The target is NrdH-redoxin from Actinomycetes, a small redox protein that supplies electrons to ribonucleotide reductase.

Target sequence: MAPREHRVTLVTRVGCHLCADAELLLRRLSSELGFGYEELDVDAEQDRRAEYSDRVPVILIDGKEHGYWRVEEARLRRALNR

The starting design, a two-helix minibinder of 64 residues: QNNLSPEEIEERQEKGANEAQDKIEDAAEAAEGGAAVRAITRARRRLKRLKRRFVKMRRRLRQQ

A model of the two together, with the target as the first chain:
């Protein structure tokens, strides 16, 4: 599948340094590769908080966990071309 | 002694989990038949349990 056919979700928290780093990189790659990009606030829902709160940021591709904490650009590019 | 710091250990664990995740997804893309699908499901379950252990270890370090 081409990268623009994917949707990447960042599960994030306000004030999180790693989350800010991940957001910057993902927005740049979204502009370059055309994939859909969205953010979900981990603290907005109790179920989301219970699942993700101690692992933010979490990166999902099409709803499925790709990674957590840090974004590795080459790895993300490979996953988006799968 | 040249021991890895807690942060270096976490980073290696994170990288290993990512590599395993990628191998599972590559195998899932190529999978044909129910036995292959069941093997992928078991591998995903094992990886999920491993990630929970890594997260618990990081909580002891009390960093975000």
């Amino acid at each position: 599948m081409a990268p623009r056919e994917h949707r990447v979700t960042l599960v994030t928290r306000v004030g999180c340094h790693l989350c800010a780093d991940a957001e910057l990189l993902l927005r740049r790659l979204s502009s370059e590769l055309g994939f859909g990009y969205e953010e979900l606030d981990v603290d907005a829902e109790q179920d989301r908080r219970a699942e993700y709160s101690d692992r933010v940021p979490v990166i999902l591709i099409d709803g499925k966990e790709h990674g957590y904490w840090r974004v590795e650009e080459a790895r993300l590019r490979r996953a988006l071309n799968r | 002694q040249n021991n890895l710091s807690p942060e270096e250990i976490e980073e290696r664990q994170e990288k290993g989990a990512n590599e395993a995740q990628d191998k599972i997804e590559d195998a899932a893309e190529a999978a044909e038949g129910g036995a292959a699908v069941r093997a992928i499901t078991r591998a995903r379950r094992r990886l999920k349990r491993l990630k929970r252990r890594f997260v618990k270890m990081r909580r002891r370090l009390r960093q975000q």

The target's site comprises a strand from K64 to Y68, the loop residues D54, R55, W69, R70, E72 and R82, and the helical residues L18 and R75. All structures and binding effects described here are computed, and none is measured in a laboratory. Each variant is made from, and compared with, the baseline, meaning the best design so far.

Problem. Binder N18 rests against target R75, V55 against target D54 and R55, and R58 against target W69. What does N18->W + V55->N + R58->L do?

Solution. Predicted affinity falls, and the binder cannot be placed reliably. Tryptophan may crowd the interface, but any of the three replacements could be responsible.

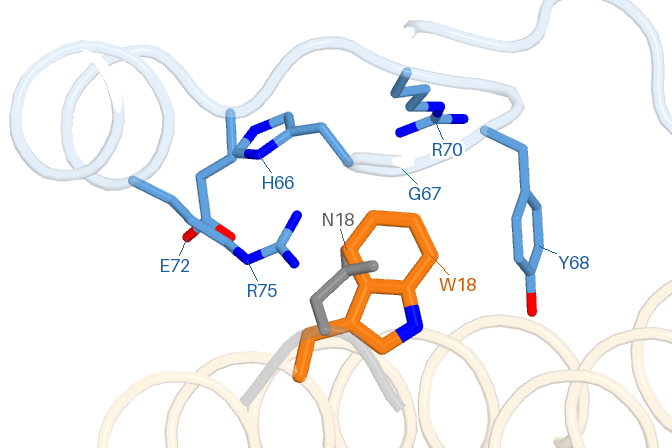
N18->W, with the old side chain gray, the new one orange, and target residues including Y68, E72 and R75 blue. Each close-up shows one of several predicted models, with close polar atoms joined by dashes; the text counts only contacts that most of the models share.

Problem. Binder E25 forms a salt bridge with target K64, and both E25 and D26 meet target R82. How does E25->K + D26->E fare?

Solution. Computed binding goes down, with no dependable pose. Lysine plausibly repels the positive target residues nearby.

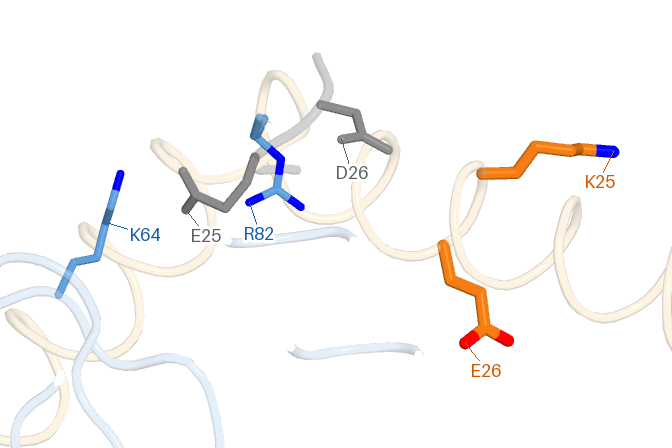
E25->K + D26->E, overlaid on the earlier pose beside target K64 and R82.

Problem. Binder E25 pairs with target K64, while R59 grazes target D54. What follows from E25->D + R59->A?

Solution. Predicted affinity is about the same, so the baseline stays. The shorter D25 only brushes target R82, and A59 has no lasting contact. The bridge to target K64 seems dispensable here.

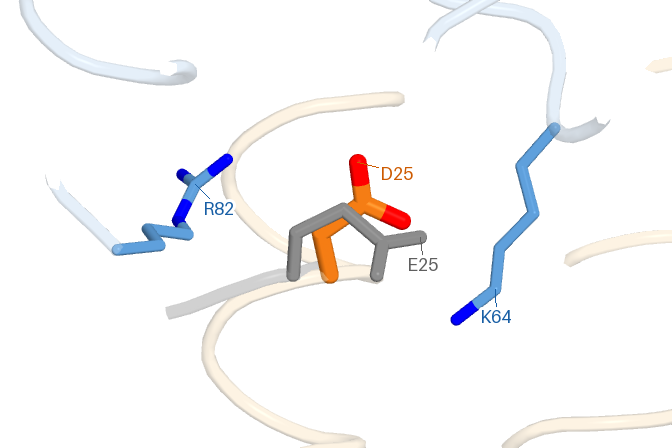
E25->D near target K64 and R82.

Problem. Binder E10 lightly touches target W69, and D26 bridges to target R82. Does E10->D + D26->S matter?

Solution. Computed binding hardly changes, and neither replacement is kept. Neither new residue holds a contact, but the binder adopts a different pose, which obscures their individual roles.

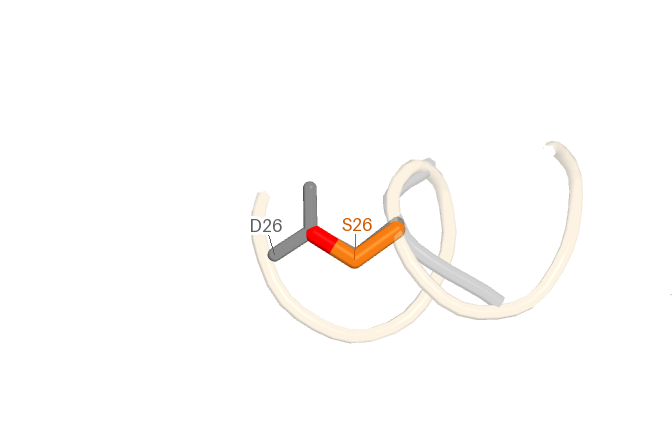
D26->S, with the old binder overlaid on the new pose and no target residue nearby.

Problem. Binder E14 contacts target W69 and bonds to both the side chain and backbone of target R70. Binder Q21 skims target E65, H66 and R75, and E25 pairs with target K64. What about E14->I + Q21->D + E25->W?

Solution. The variant is predicted to bind worse and has no trustworthy pose. Isoleucine cannot make glutamate's polar bonds, one possible cause among several.

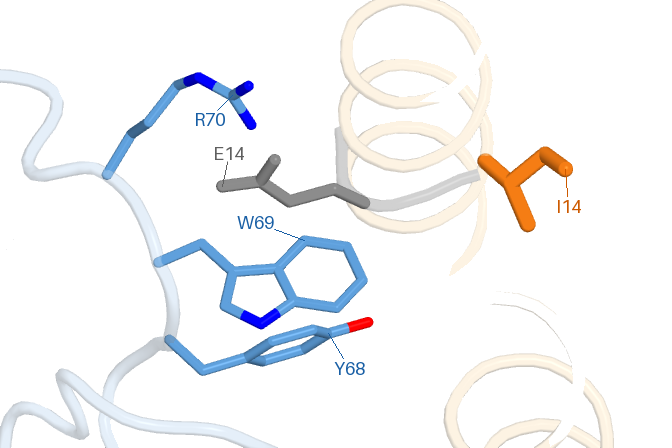
E14->I, overlaid on the earlier pose beside target Y68, W69 and R70.

Problem. Binder D22 bridges to target R75, while K51 bridges to target E65 and lies against target Y68. What does D22->Y + K51->Q bring?

Solution. Predicted affinity is lower, and the placement is uncertain. Neutral side chains cannot preserve either salt bridge, a likely cost.

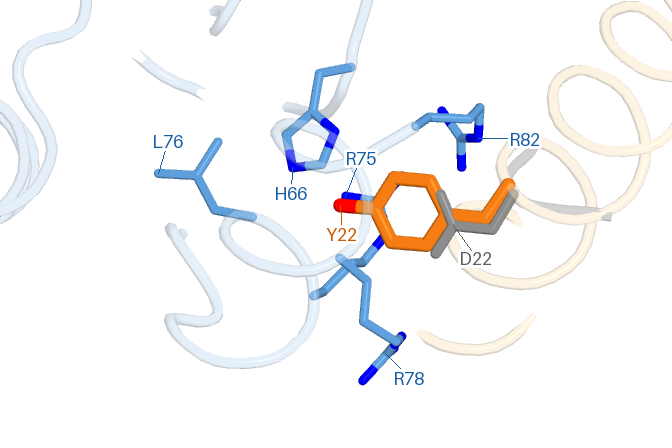
D22->Y, overlaid on the earlier pose near target H66, R75 and R82.

Problem. Binder E14 engages target W69 and R70, and A17 just reaches target Y68. How does E14->Q + A17->S compare?

Solution. Predicted affinity rises sharply, making this the baseline. Q14 keeps the hydrogen bond to target R70's backbone and settles against target Y68, to which S17 now hydrogen-bonds. Binder E10 takes over the salt bridge to target R70 and leans on target W69, while K15 still touches target E72 but loses their bridge. A closer polar fit around the tyrosine probably helps, though neither replacement is tested alone.

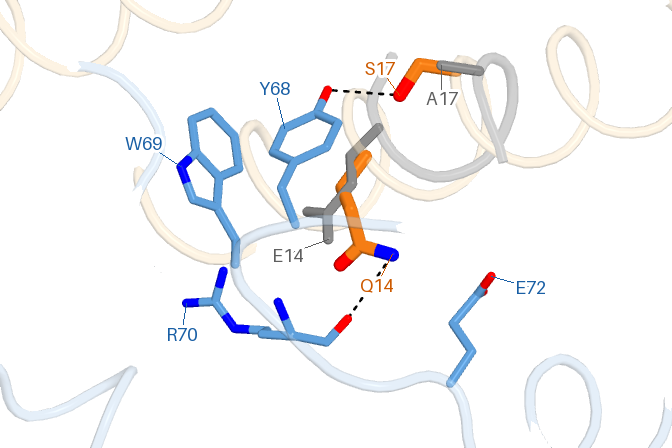
E14->Q + A17->S beside target Y68, W69, R70 and E72.

Problem. Binder Q1 at the chain's start, A20 in the first helix and V37 in the second have no persistent target contacts. What comes of Q1->N + A20->I + V37->A?

Solution. Computed binding goes up, and all three join the baseline. The new residues do not engage the target either, so contacts leave the gain unexplained.

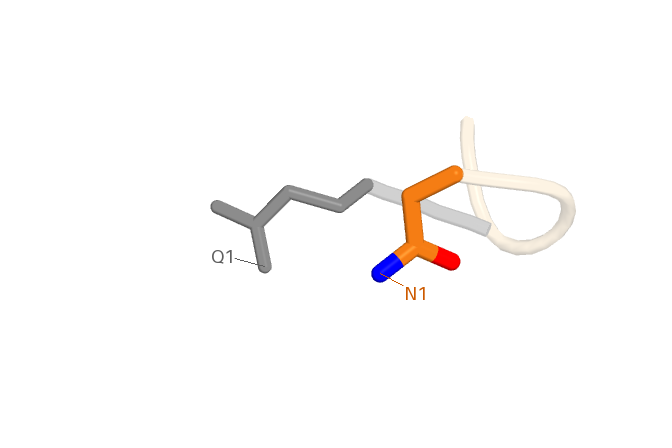
Q1->N, with the old binder overlaid on the new pose and no target residue nearby.

Problem. Binder E10 lies on target W69 and pairs with target R70, while E25 pairs with target K64. What happens with E10->P + E25->R?

Solution. Predicted affinity falls steeply, and no reliable pose emerges. Proline may disrupt the first helix, and arginine may repel target K64.

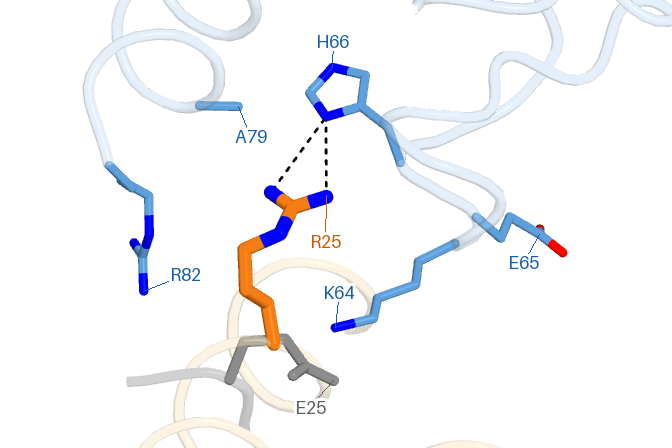
E25->R near target K64, E65, H66 and R82.

Problem. Binder D22 and E25 form salt bridges with target R75 and K64, respectively. How does D22->N + E25->I perform?

Solution. The pair is computed to be strongly unfavorable, with an uncertain pose. Removing two acids probably weakens attraction to this positive patch.

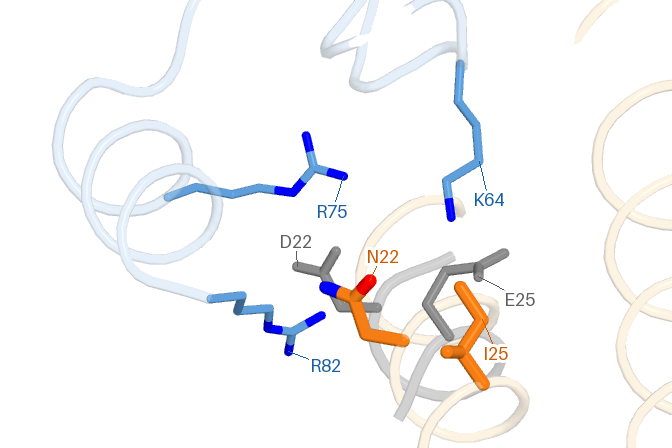
D22->N + E25->I, overlaid on the earlier pose near target K64, R75 and R82.

Problem. Binder Q13 grazes target Y68 and W69, and E19 has no regular target partner. What is the effect of Q13->G + E19->R?

Solution. Predicted affinity is higher, and both enter the baseline. The G13 backbone hydrogen-bonds to target Y68, and R19 bridges to target E72. Binder E7 gains a backbone hydrogen bond with target R70, while I9 and E10 gain contacts with target W69 and L18, respectively. Glycine may let the helix approach more closely, while arginine supplies a complementary charge.

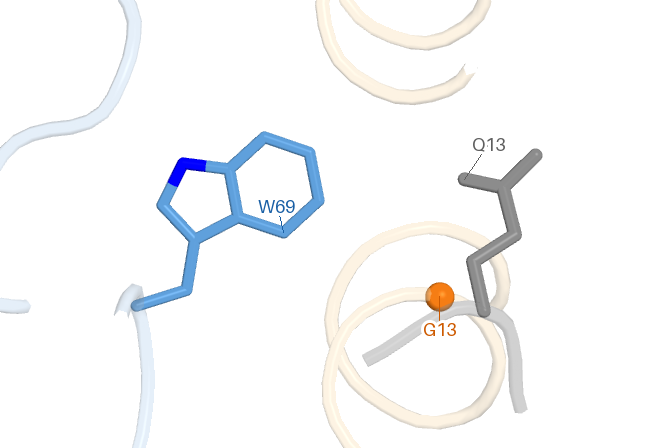
Q13->G beside target W69.

Problem. Binder S17 hydrogen-bonds to target Y68, and R19 pairs with target E72. Where does S17->V + R19->E lead?

Solution. Computed binding goes down markedly. V17 only brushes target Y68, E19 has no partner, and the recent gains at binder E7, I9 and E10 vanish. Losing the hydroxyl and reversing the charge may both contribute.

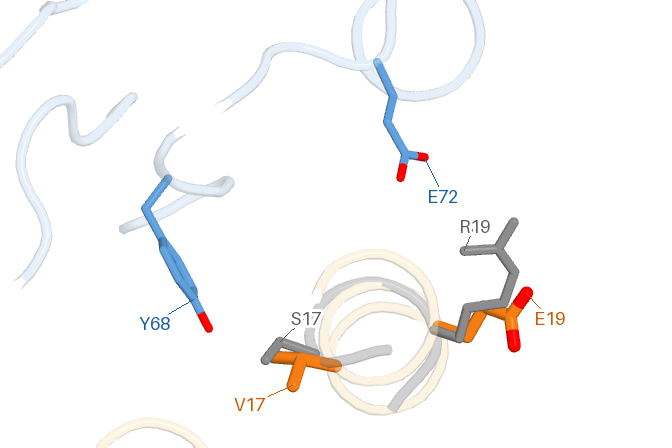
S17->V + R19->E near target Y68 and E72.

Problem. Binder E10 touches target L18 and W69 and bridges to target R70, while Q21 now hydrogen-bonds to target E65's backbone. What does E10->Q + Q21->S do?

Solution. The variant is predicted to bind worse. Q10 keeps the packing without the bridge, S21 merely skims target R75, and binder E11 also loses a bridge to target R70. The likely costs are glutamine's missing charge and serine's short reach.

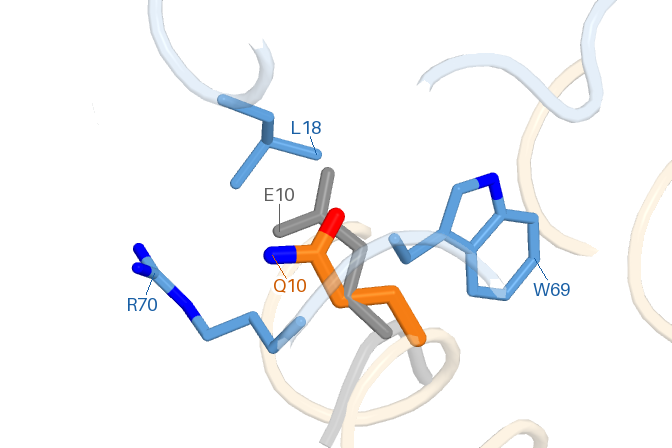
E10->Q beside target L18, W69 and R70.

Problem. Binder Q21 bonds to the target strand at E65, and R58 lies along target W69. How does Q21->L + R58->V turn out?

Solution. Predicted affinity is much lower. L21 rests on target H66, and V58 still meets target W69. Contacts form elsewhere, but binder E7, I9 and E10 lose some. Leucine's inability to hydrogen-bond with the strand may matter.

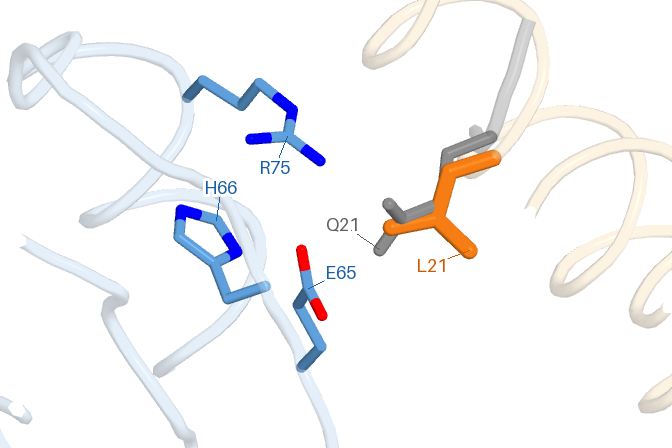
Q21->L near target E65, H66 and R75.

Problem. Binder Q21 bonds to target E65's backbone, and V55 nestles among target D54, R55 and W69. What results from Q21->E + V55->D?

Solution. Computed binding goes far down, and the pose shifts. E21 pairs with target R75 instead, while D55 scarcely reaches target R55. Glutamate cannot donate glutamine's hydrogen bond, and aspartate may be repelled by target D54.

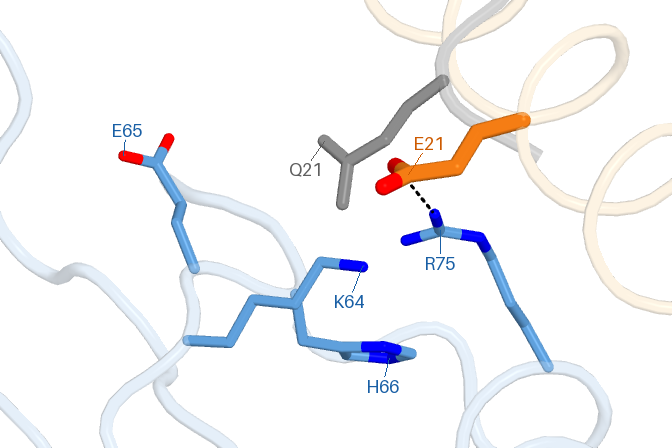
Q21->E near target K64, E65, H66 and R75.

Problem. Binder E29 bridges to target R82, and V55 contacts target D54, R55 and W69. What about E29->R + V55->I?

Solution. This combination is computed to be highly unfavorable. I55 keeps the same partners, but R29 puts positive charge against target R82. Repulsion is the likelier cause, although isoleucine's extra bulk could contribute.

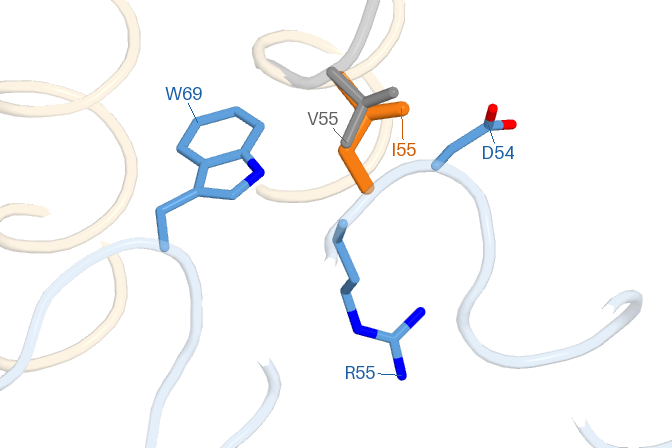
V55->I among target D54, R55 and W69.

Problem. Binder E25 pairs with target K64, and R58 rests on target W69. How does E25->W + R58->W fare?

Solution. Predicted affinity falls greatly. The binder takes another pose, with W25 against target D43 and R49 and W58 disengaged. The large rings may not fit the original arrangement.

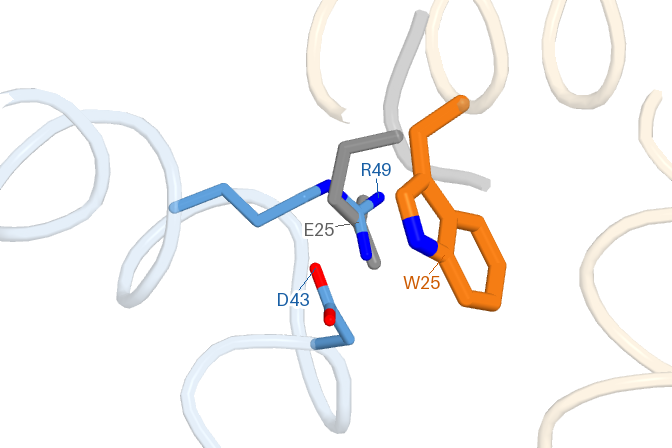
E25->W near target D43 and R49, with the old binder overlaid on the new pose.

Problem. Binder Q21 hydrogen-bonds to target E65's backbone, and F54 presses against target W69. What does Q21->P + F54->Y bring?

Solution. The variant is predicted to bind far worse, and its position is unresolved. Proline probably distorts the helix, while the added hydroxyl's effect cannot be separated.

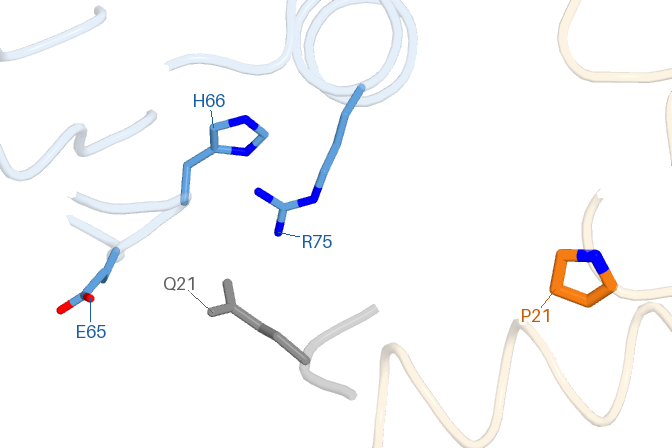
Q21->P, overlaid on the earlier pose near target E65, H66 and R75.

Problem. Binder G13 bonds through its backbone to target Y68, and Q14 lies against target Y68 and R70. What follows from G13->I + Q14->E?

Solution. Computed binding goes down sharply, so the baseline stands. I13 loses the hydrogen bond, and E14 meets target W69 but sits near the negative target E72. Crowding and repulsion are both plausible causes.

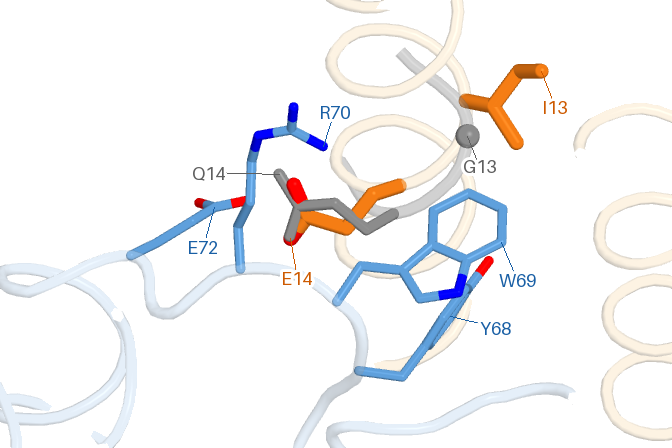
G13->I + Q14->E beside target Y68, W69, R70 and E72.

The best design carries Q1->N + Q13->G + E14->Q + A17->S + E19->R + A20->I + V37->A. Its predicted affinity is far higher than the starting design's, and its interface is modelled with confidence.

Final sequence: NNNLSPEEIEERGQKGSNRIQDKIEDAAEAAEGGAAARAITRARRRLKRLKRRFVKMRRRLRQQ

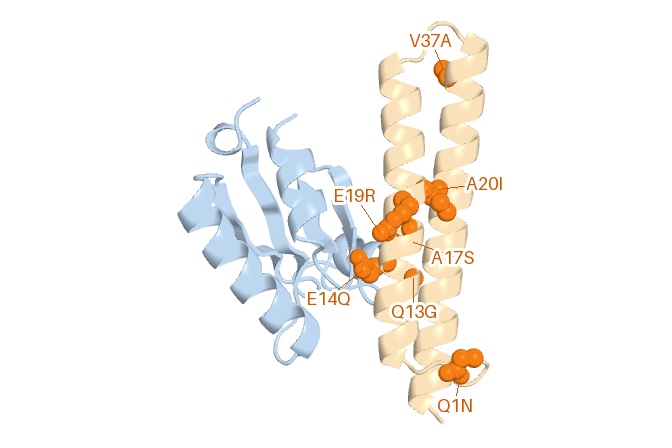
The final complex, with the target pale blue, the binder pale orange, and side chains that differ from the start as orange spheres.

The predictions favor a first helix that fits closely around target Y68, with glycine at binder position 13, neutral glutamine at 14 and a small hydroxyl at 17, plus glutamine at 21 to reach the target strand's backbone. They also favor matched charges: binder acids at 10 and 11 for target R70, at 22 for target R75, and at 25, 26 and 29 for target K64 and R82, although the bridges from 25 and 26 appear individually dispensable in the starting design. Positive side chains at binder 19 and 51 suit target E72 and E65. On the second helix, binder F54, V55 and R58 cover target W69 with an aromatic ring, a compact hydrophobic group and a long side chain.

Because replacements come in groups, these preferences remain inferences. The predictions generally disfavor proline within the first helix, bulky residues at binder 13, 18 or 25, loss of the hydrogen-bonding groups at 17 and 21, and any charge facing its like on the target.